Side-chain replacements in a nanobody against a quinoa cystatin

The target is a cystatin domain-containing protein from Chenopodium quinoa: MSSSAQQKNIPKGRIPVDPKDPKIQEVAPWAVAEYDKEQGKHLVYVRTLKAEREDMCGSTRYFIDLEASDDCKINKYYAQVLEIVCQTPTKKLEEFKQQGNAPIPVAN

The starting nanobody, numbered sequentially rather than by an antibody scheme: EVQLVESGGGLVQPGGSLRLSCAASGRTSDLDEMAWFRQAPGQEREFVAGIIVDTGFTLYADSVRGRFTNSRDNSKNTLYLQMNSLRAEDTAVYYCAASSGFTEDDPFNEDDMDYWGQGTLVTVSS

Predicted starting complex, target first:
Amino acid sequence: MSSSAQQKNIPKGRIPVDPKDPKIQEVAPWAVAEYDKEQGKHLVYVRTLKAEREDMCGSTRYFIDLEASDDCKINKYYAQVLEIVCQTPTKKLEEFKQQGNAPIPVAN
Amino acid sequence: EVQLVESGGGLVQPGGSLRLSCAASGRTSDLDEMAWFRQAPGQEREFVAGIIVDTGFTLYADSVRGRFTNSRDNSKNTLYLQMNSLRAEDTAVYYCAASSGFTEDDPFNEDDMDYWGQGTLVTVSS
């Protein structure tokens, strides 16, 4: 049951991660580059605004609010990345989408 | 706290160049954004150039793109603005600004800047 109408789903087991954590600094730029490769856009990673992780058996899912530049403008994006231990490739981009003019959702 | 001190302003002829410096001191390790703004007489203050401290990514206002270069000296916490091909319209007081912590607004939003310098005057006149 959500605590408010504007807060739809904060999955249990999500742990906040420092945006400057070395793992986030690895995964977030990777997600931008992977999306850029798939879409043929000219995106440059700018910084991470917020990050969470969900630990699972043999894998970790990351939920990342980030900024990236498209041309000469900085836009906000959401990226979801699954990292799987003992697999190649070890990362899979599950979702990448641009946040509109609305504020980046607080995904706690 | 963080203190910002601008320097390098002065009088220059059209087509000339000038380099502004903004020295940051204090608790500078928490800074996330640094930027230059300018205010011409009788006008609102406007964004000129900004830099994301952690990544070095830079953004420029359309009016200065290609003429101004924003850069930062990591070892001295000093932001530089190299201004080339100066025009009369660039005459303004130039302010250095910085913020610590991310905001929900767009980067380099004037209202989100935590620290401001006192400004340095640039006059472009023949």

All structures and effects described here are computed, not measured, and real binding may differ.

1. The binder's Phe102, in CDR3, rests against target Leu49. Does p.Phe102Tyr make a better or a worse predicted binder? Result: Neither; it stays comparable, and the starting design remains the parent sequence for the next round. Tyrosine keeps the Leu49 contact, and its hydroxyl appears to add little.

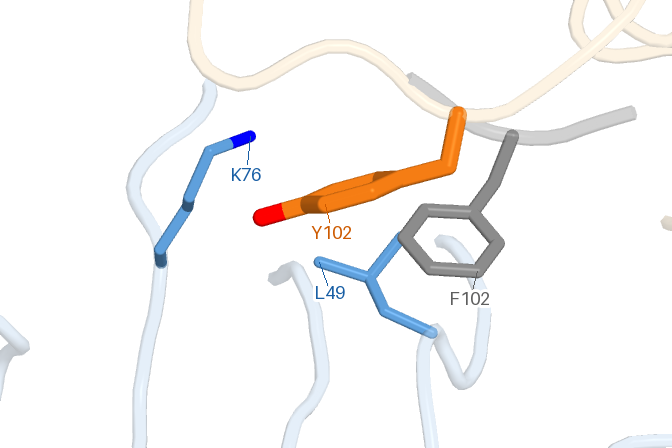
The p.Phe102Tyr replacement near target Leu49 and Lys76, with the old side chain gray, the new one orange and target residues blue. In every panel, a dashed line is a polar contact in that particular model; the text counts only contacts that most of the models share.

2. Binder Pro107, in CDR3, lies against target Glu67 and Ile74. Does p.Pro107His hurt binding? Result: No, predicted binding is essentially unchanged, and proline stays. Histidine keeps both contacts and hydrogen-bonds to Glu67. However, the nanobody shifts, trading its Asp32 and Glu33 salt bridges for one between Asp32 and target Arg47, so gains and losses may cancel.

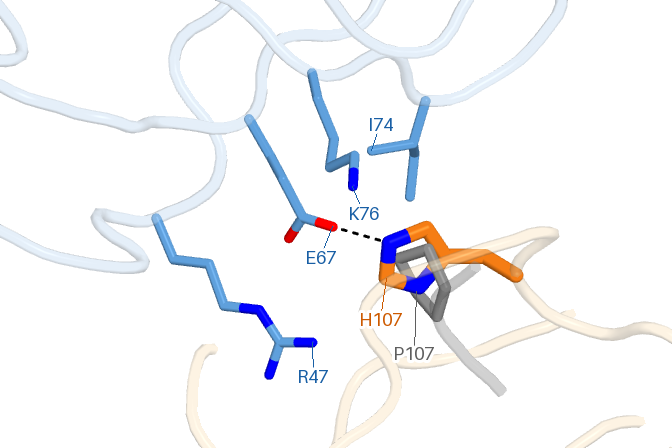
Replacement p.Pro107His with target Arg47, Glu67, Ile74 and Lys76.

3. Binder Asp106, in CDR3, forms a salt bridge with target Lys76. What would you expect from p.Asp106Trp? Result: Expect roughly unchanged binding; the parent sequence stands. Tryptophan leans on target Pro105 instead, so the bridge seems either minor or offset by the new packing.

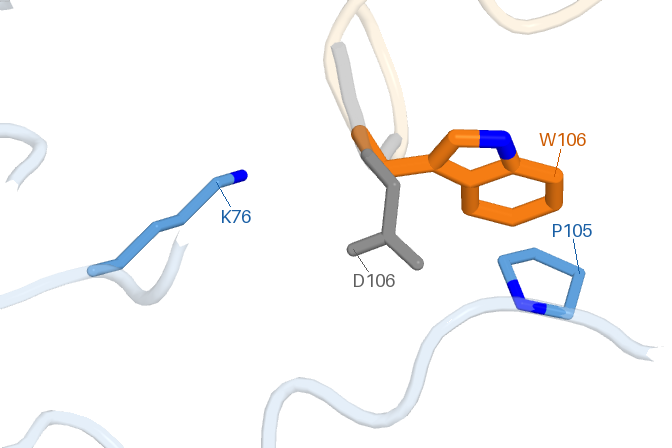
Replacement p.Asp106Trp with target Lys76 and Pro105.

4. Binder Asp54, in CDR2, pairs with the charge of target Lys20. Is the nanobody better or worse with p.Asp54Leu? Result: A better predicted binder, which becomes the parent sequence. Leucine lies against Lys20 and the helix residue Gln25, while binder Phe102 gains contact with target Arg47. Lysine and glutamine have hydrocarbon stems, and covering them may be worth more than an exposed salt bridge.

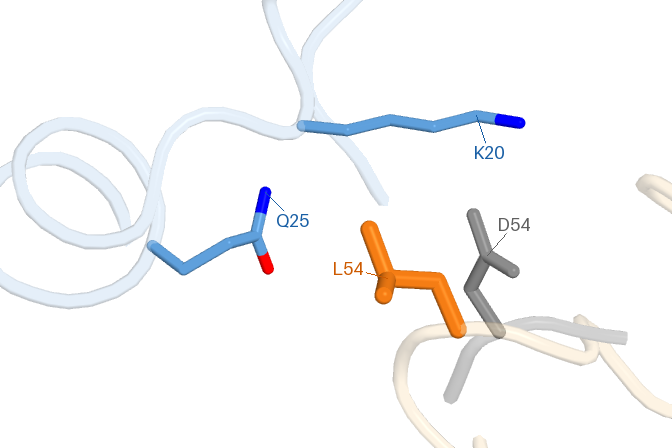
Replacement p.Asp54Leu with target Lys20 and Gln25.

5. Binder Phe57, in CDR2, covers target strand residues Val44, Val46, Ser69 and Ile74. Does p.Phe57Leu hurt binding? Result: Yes, predicted binding suffers greatly, and phenylalanine stays. The complex can no longer be modelled reliably. Leucine is hydrophobic too, but probably cannot span this patch as the flat ring does.

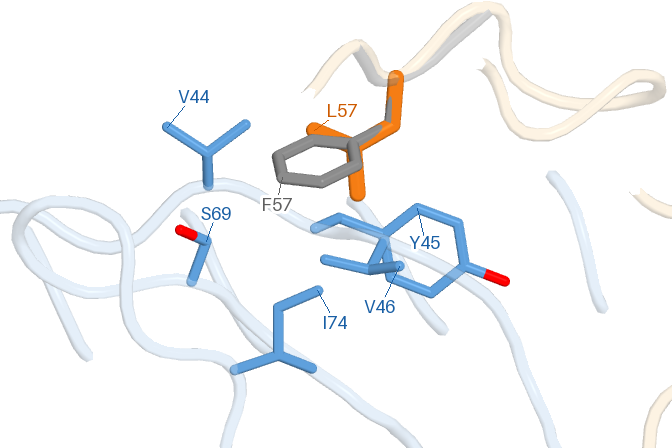
Replacement p.Phe57Leu, overlaid on the parent's pose, with target Val44, Val46, Ser69 and Ile74.

6. Binder Asp32, in CDR1, makes a salt bridge to target Lys20. What should p.Asp32Gln do? Result: Expect weaker binding, so aspartate is kept. Neutral glutamine only grazes Lys20, which likely loses its last charged partner on the binder.

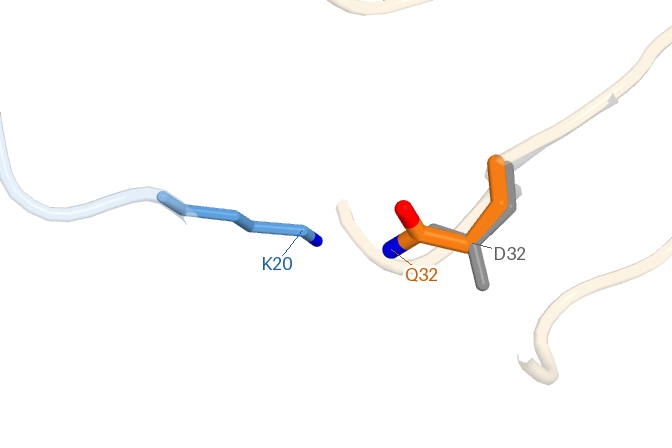
Replacement p.Asp32Gln with target Lys20.

7. In CDR2, binder Ile52 contacts target Val46 and Arg47, while Thr55 contacts Tyr45 and Val46 and hydrogen-bonds to the Val46 backbone. Do p.Ile52Leu and p.Thr55Glu together make a better or a worse binder? Result: Neither, by prediction; the parent sequence stands. Leu52 keeps both contacts. Glu55 lacks the backbone bond but bridges to Lys20 and touches Tyr45 and Arg47. The pose shifts, and binder Thr103 and Asp105 gain backbone hydrogen bonds with Arg47, perhaps compensating.

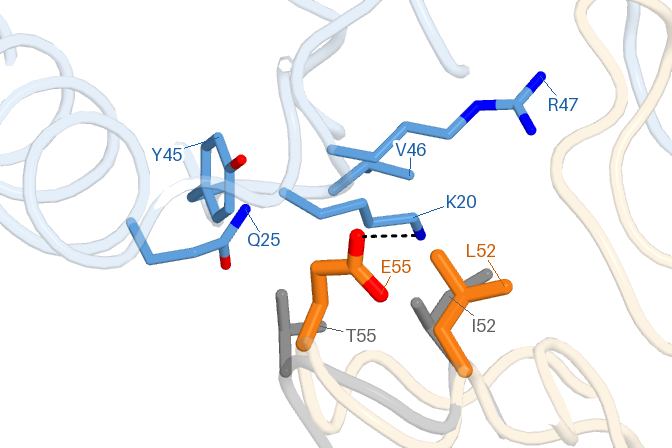
Replacements p.Thr55Glu and p.Ile52Leu with target Lys20, Tyr45, Val46 and Arg47.

8. Binder Glu33, in CDR1, forms a salt bridge with target Arg47. Does p.Glu33His hurt? Result: Yes, it hurts predicted binding and is dropped. Histidine hardly reaches Arg47, so the likely cost is a polar interaction lost with nothing in its place.

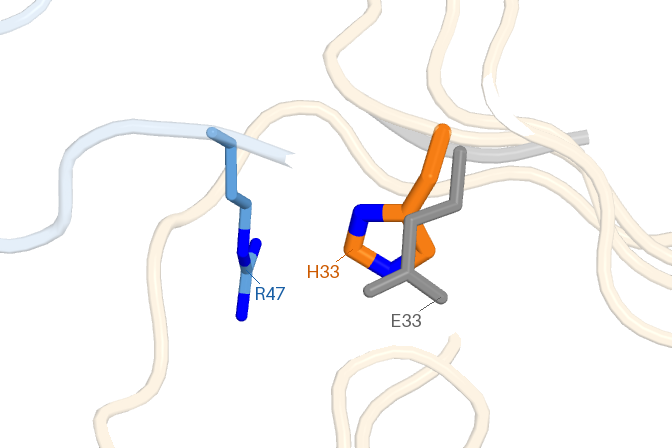
Replacement p.Glu33His with target Arg47.

9. Binder Thr55 still touches target Tyr45 and Val46 and bonds to the latter's backbone. What would you expect from p.Thr55Val? Result: Expect much weaker binding; threonine stays. No dependable binding arrangement emerges. Valine has nearly the same shape but no hydroxyl, which suggests this position needs a polar group, as both threonine and glutamate supply.

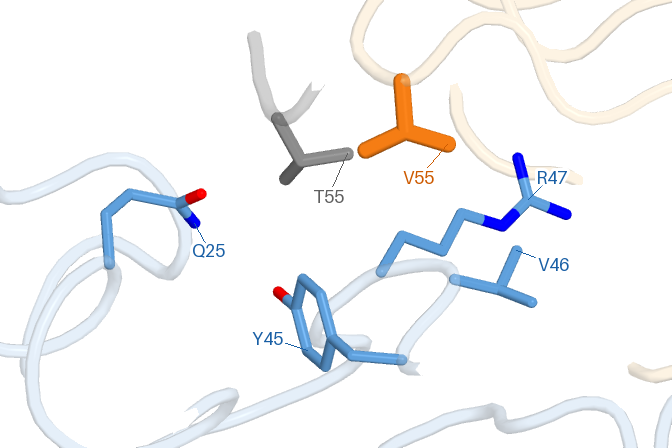
Replacement p.Thr55Val with target Tyr45, Val46 and Arg47.

10. Binder Glu33 pairs with target Arg47, and Leu59, in CDR2, touches the target's loop residue Cys72. Is the binder better or worse with p.Glu33Tyr and p.Leu59Val? Result: Neither; predicted binding is comparable, and neither is adopted. Tyr33 hydrogen-bonds to Arg47, and Val59 meets target Ile104 in a shifted pose. A hydrogen bond may substitute for the salt bridge, though Arg47 also gains backbone bonds with CDR3.

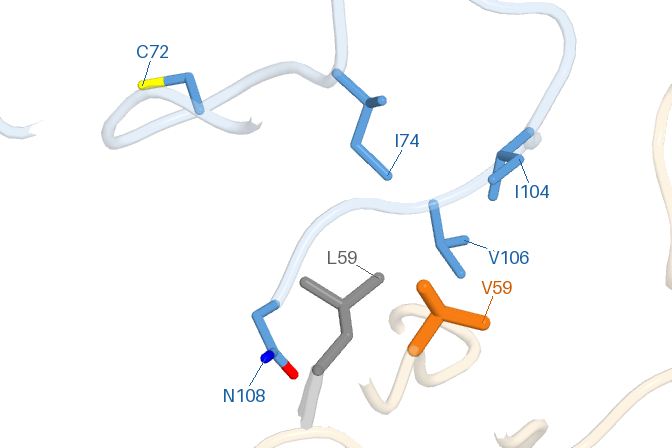
Replacement p.Leu59Val with target Cys72, Ile74 and Ile104.

11. In the current parent sequence, binder Asp106 has no consistent target contact. Does p.Asp106Pro hurt binding? Result: No, it is predicted to help, and it joins the parent sequence. Proline only brushes target Glu67, and binder Phe102 loses its contact with Arg47, so contacts do not explain the gain. Proline restricts the backbone and may steady CDR3.

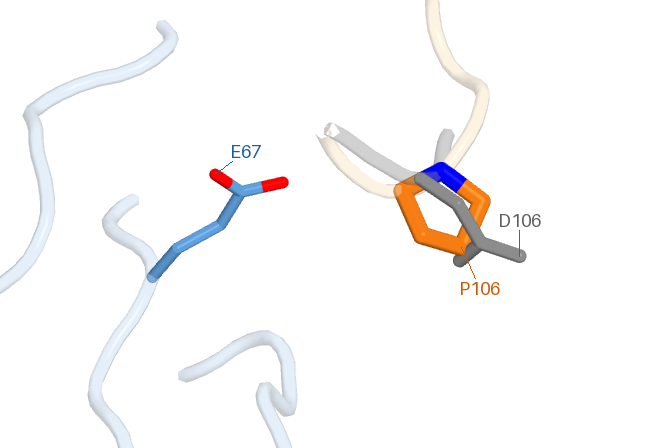
Replacement p.Asp106Pro with target Glu67.

12. Binder Leu59 touches target Cys72, and Pro106 skims Glu67. What would you expect from p.Leu59Phe with p.Pro106Ile? Result: Expect far weaker binding; both are discarded. The nanobody cannot be placed with any certainty. The ring may crowd the interface, or the loop may loosen without proline, but this round cannot separate the two.

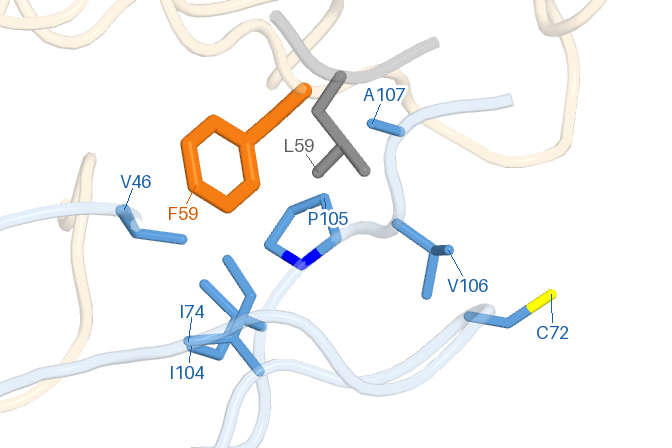
Replacement p.Leu59Phe with target Cys72, Ile74 and Ile104.

13. Binder Ile52 sits against target Val46 and Arg47, and Phe102 against Leu49. Do p.Ile52Leu and p.Phe102Tyr make a better or a worse binder? Result: A worse one in the model, so the parent sequence stands. Leu52 holds its contacts, but Tyr102 leaves Leu49 for Lys20 and Arg47. Binder Thr55, Leu59 and Glu104 each lose a contact, which may explain the decline. Both replacements appeared in earlier neutral rounds, so their effects seem to depend on context.

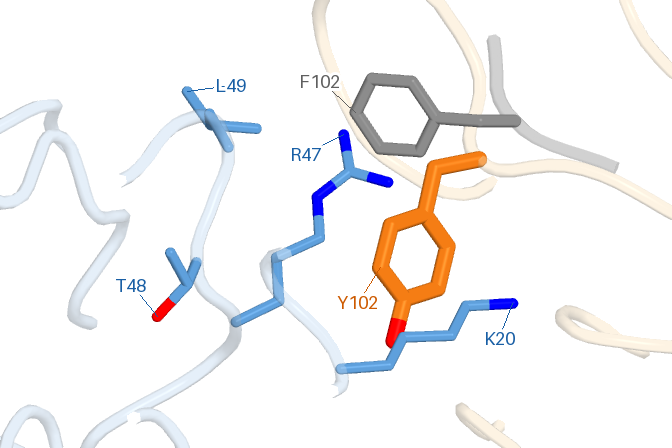
Replacement p.Phe102Tyr with target Lys20, Arg47 and Leu49.

14. Binder Leu54 lies against target Lys20 and Gln25. Does p.Leu54Glu hurt binding? Result: Yes, the predicted loss is large, and leucine stays. Glutamate still touches Lys20 and hydrogen-bonds to Gln25, but forms no salt bridge. Both acids fare worse than leucine here, suggesting that their polar contacts do not repay the cost of shedding water.

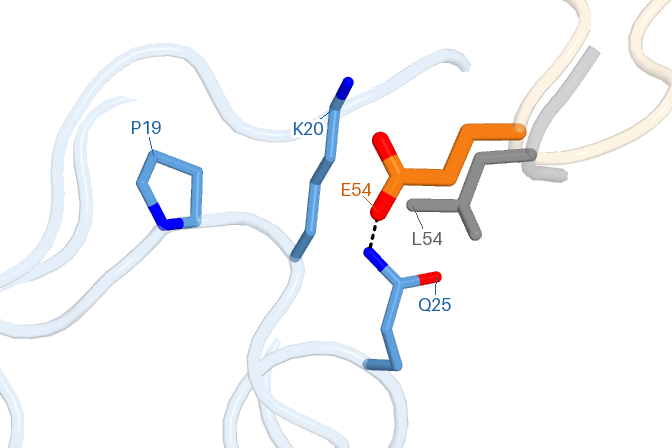
Replacement p.Leu54Glu with target Pro19, Lys20 and Gln25.

15. Binder Ile52 again starts against target Val46 and Arg47. What should p.Ile52Met do? Result: Expect weaker binding, so isoleucine is retained. Methionine touches the same residues, and binder Thr103 even gains a backbone bond with Arg47. The contacts give no explanation; the more flexible chain may fit less snugly.

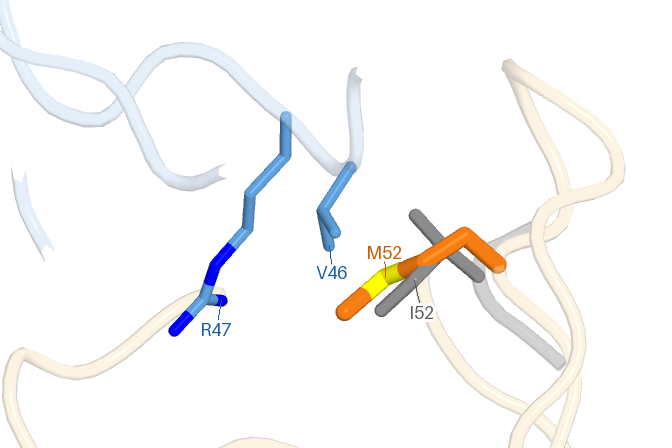
Replacement p.Ile52Met with target Val46 and Arg47.

16. Binder Asp32 bridges to target Lys20, and Phe57 covers Val44, Val46, Ser69 and Ile74. Is the binder better or worse with p.Asp32Glu and p.Phe57Trp? Result: A far worse predicted binder, and neither is kept. Glu32 preserves the bridge, but Trp57 misses Val44, the pose shifts, and binder Leu59 leaves target Cys72. An oversized ring is a plausible cause, although neither replacement is tested alone.

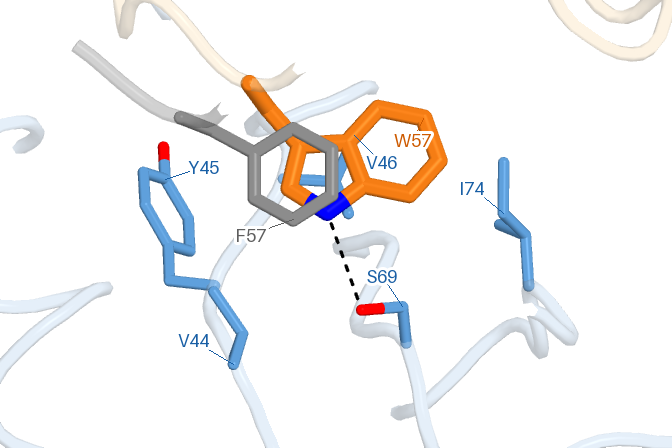
Replacement p.Phe57Trp with target Val44, Val46, Ser69 and Ile74.

17. Binder Ile52 and Phe57 share target Val46, with Ile52 also touching Arg47. Do p.Ile52Tyr and p.Phe57Leu hurt binding? Result: Yes, severely in the prediction; the parent sequence stands. No trustworthy complex is obtained. Since p.Phe57Leu alone does this in round 5, we learn only that a ring at 52 does not rescue it.

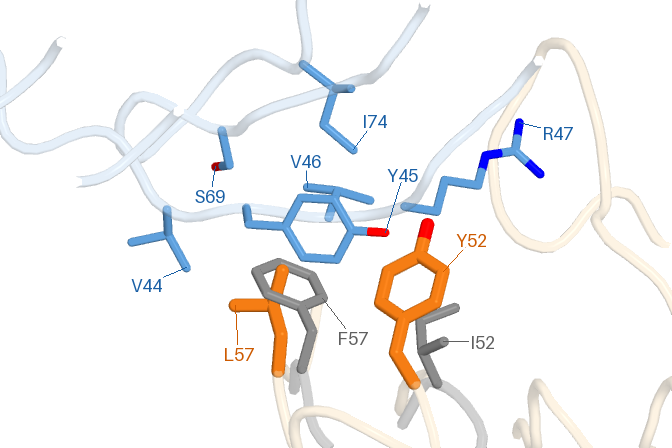
Replacements p.Phe57Leu and p.Ile52Tyr with target Val44, Val46, Arg47 and Ile74.

18. In CDR3, binder Ser99 makes no lasting target contact, and Phe102 rests on target Leu49. What would you expect from p.Ser99Leu with p.Phe102Leu? Result: Expect stronger binding; both are carried forward. Leu102 touches Arg47 as well as Leu49, while Leu99 stays clear of the target. Better packing at 102 or internal support from 99 could be responsible, and neither is isolated.

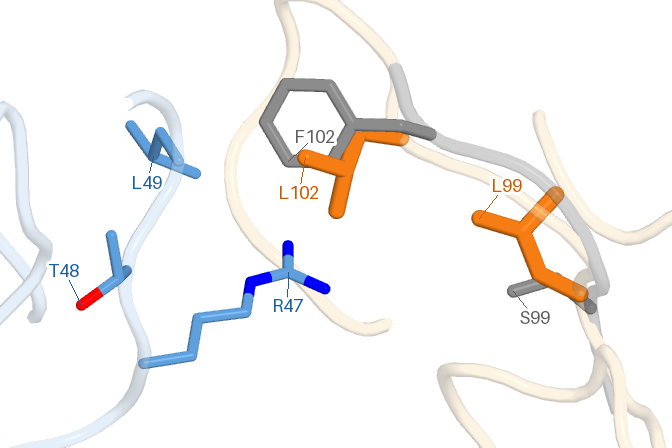
Replacements p.Phe102Leu and p.Ser99Leu with target Arg47, Thr48 and Leu49.

The best design carries p.Asp54Leu, p.Ser99Leu, p.Phe102Leu and p.Asp106Pro. It has a confidently modelled interface and is predicted to bind far better than the start: EVQLVESGGGLVQPGGSLRLSCAASGRTSDLDEMAWFRQAPGQEREFVAGIIVLTGFTLYADSVRGRFTNSRDNSKNTLYLQMNSLRAEDTAVYYCAALSGLTEDPPFNEDDMDYWGQGTLVTVSS

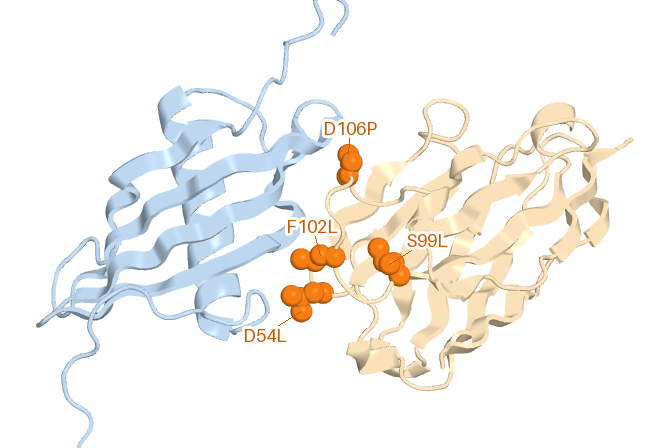
The final complex, with the target pale blue, the binder pale orange and side chains that differ from the start as orange spheres.

On this target, the predictions favor a closely fitted CDR2. Binder Phe57 covers the strand patch of Val44, Val46, Ser69 and Ile74, Ile52 meets Val46 and Arg47, and Thr55 bonds to the Val46 backbone. Position 54 prefers hydrophobic leucine against target Lys20 and Gln25, while Leu59 rests on Cys72.

The favored acids sit in CDR1, where Asp32 pairs with target Lys20 and Glu33 with Arg47. In CDR3, the predictions favor proline at 106 and the leucine pair at 99 and 102, although of these only Leu102 contacts the target in the final model. Binder Pro107 lies against target Arg47, Glu67 and Ile74, and Glu104 makes a backbone hydrogen bond with Lys76.

The predictions argue against acids at binder position 54, valine at 55, leucine and possibly tryptophan at 57, methionine at 52, and replacements at 32 or 33 that leave the target's positive charges without a polar partner.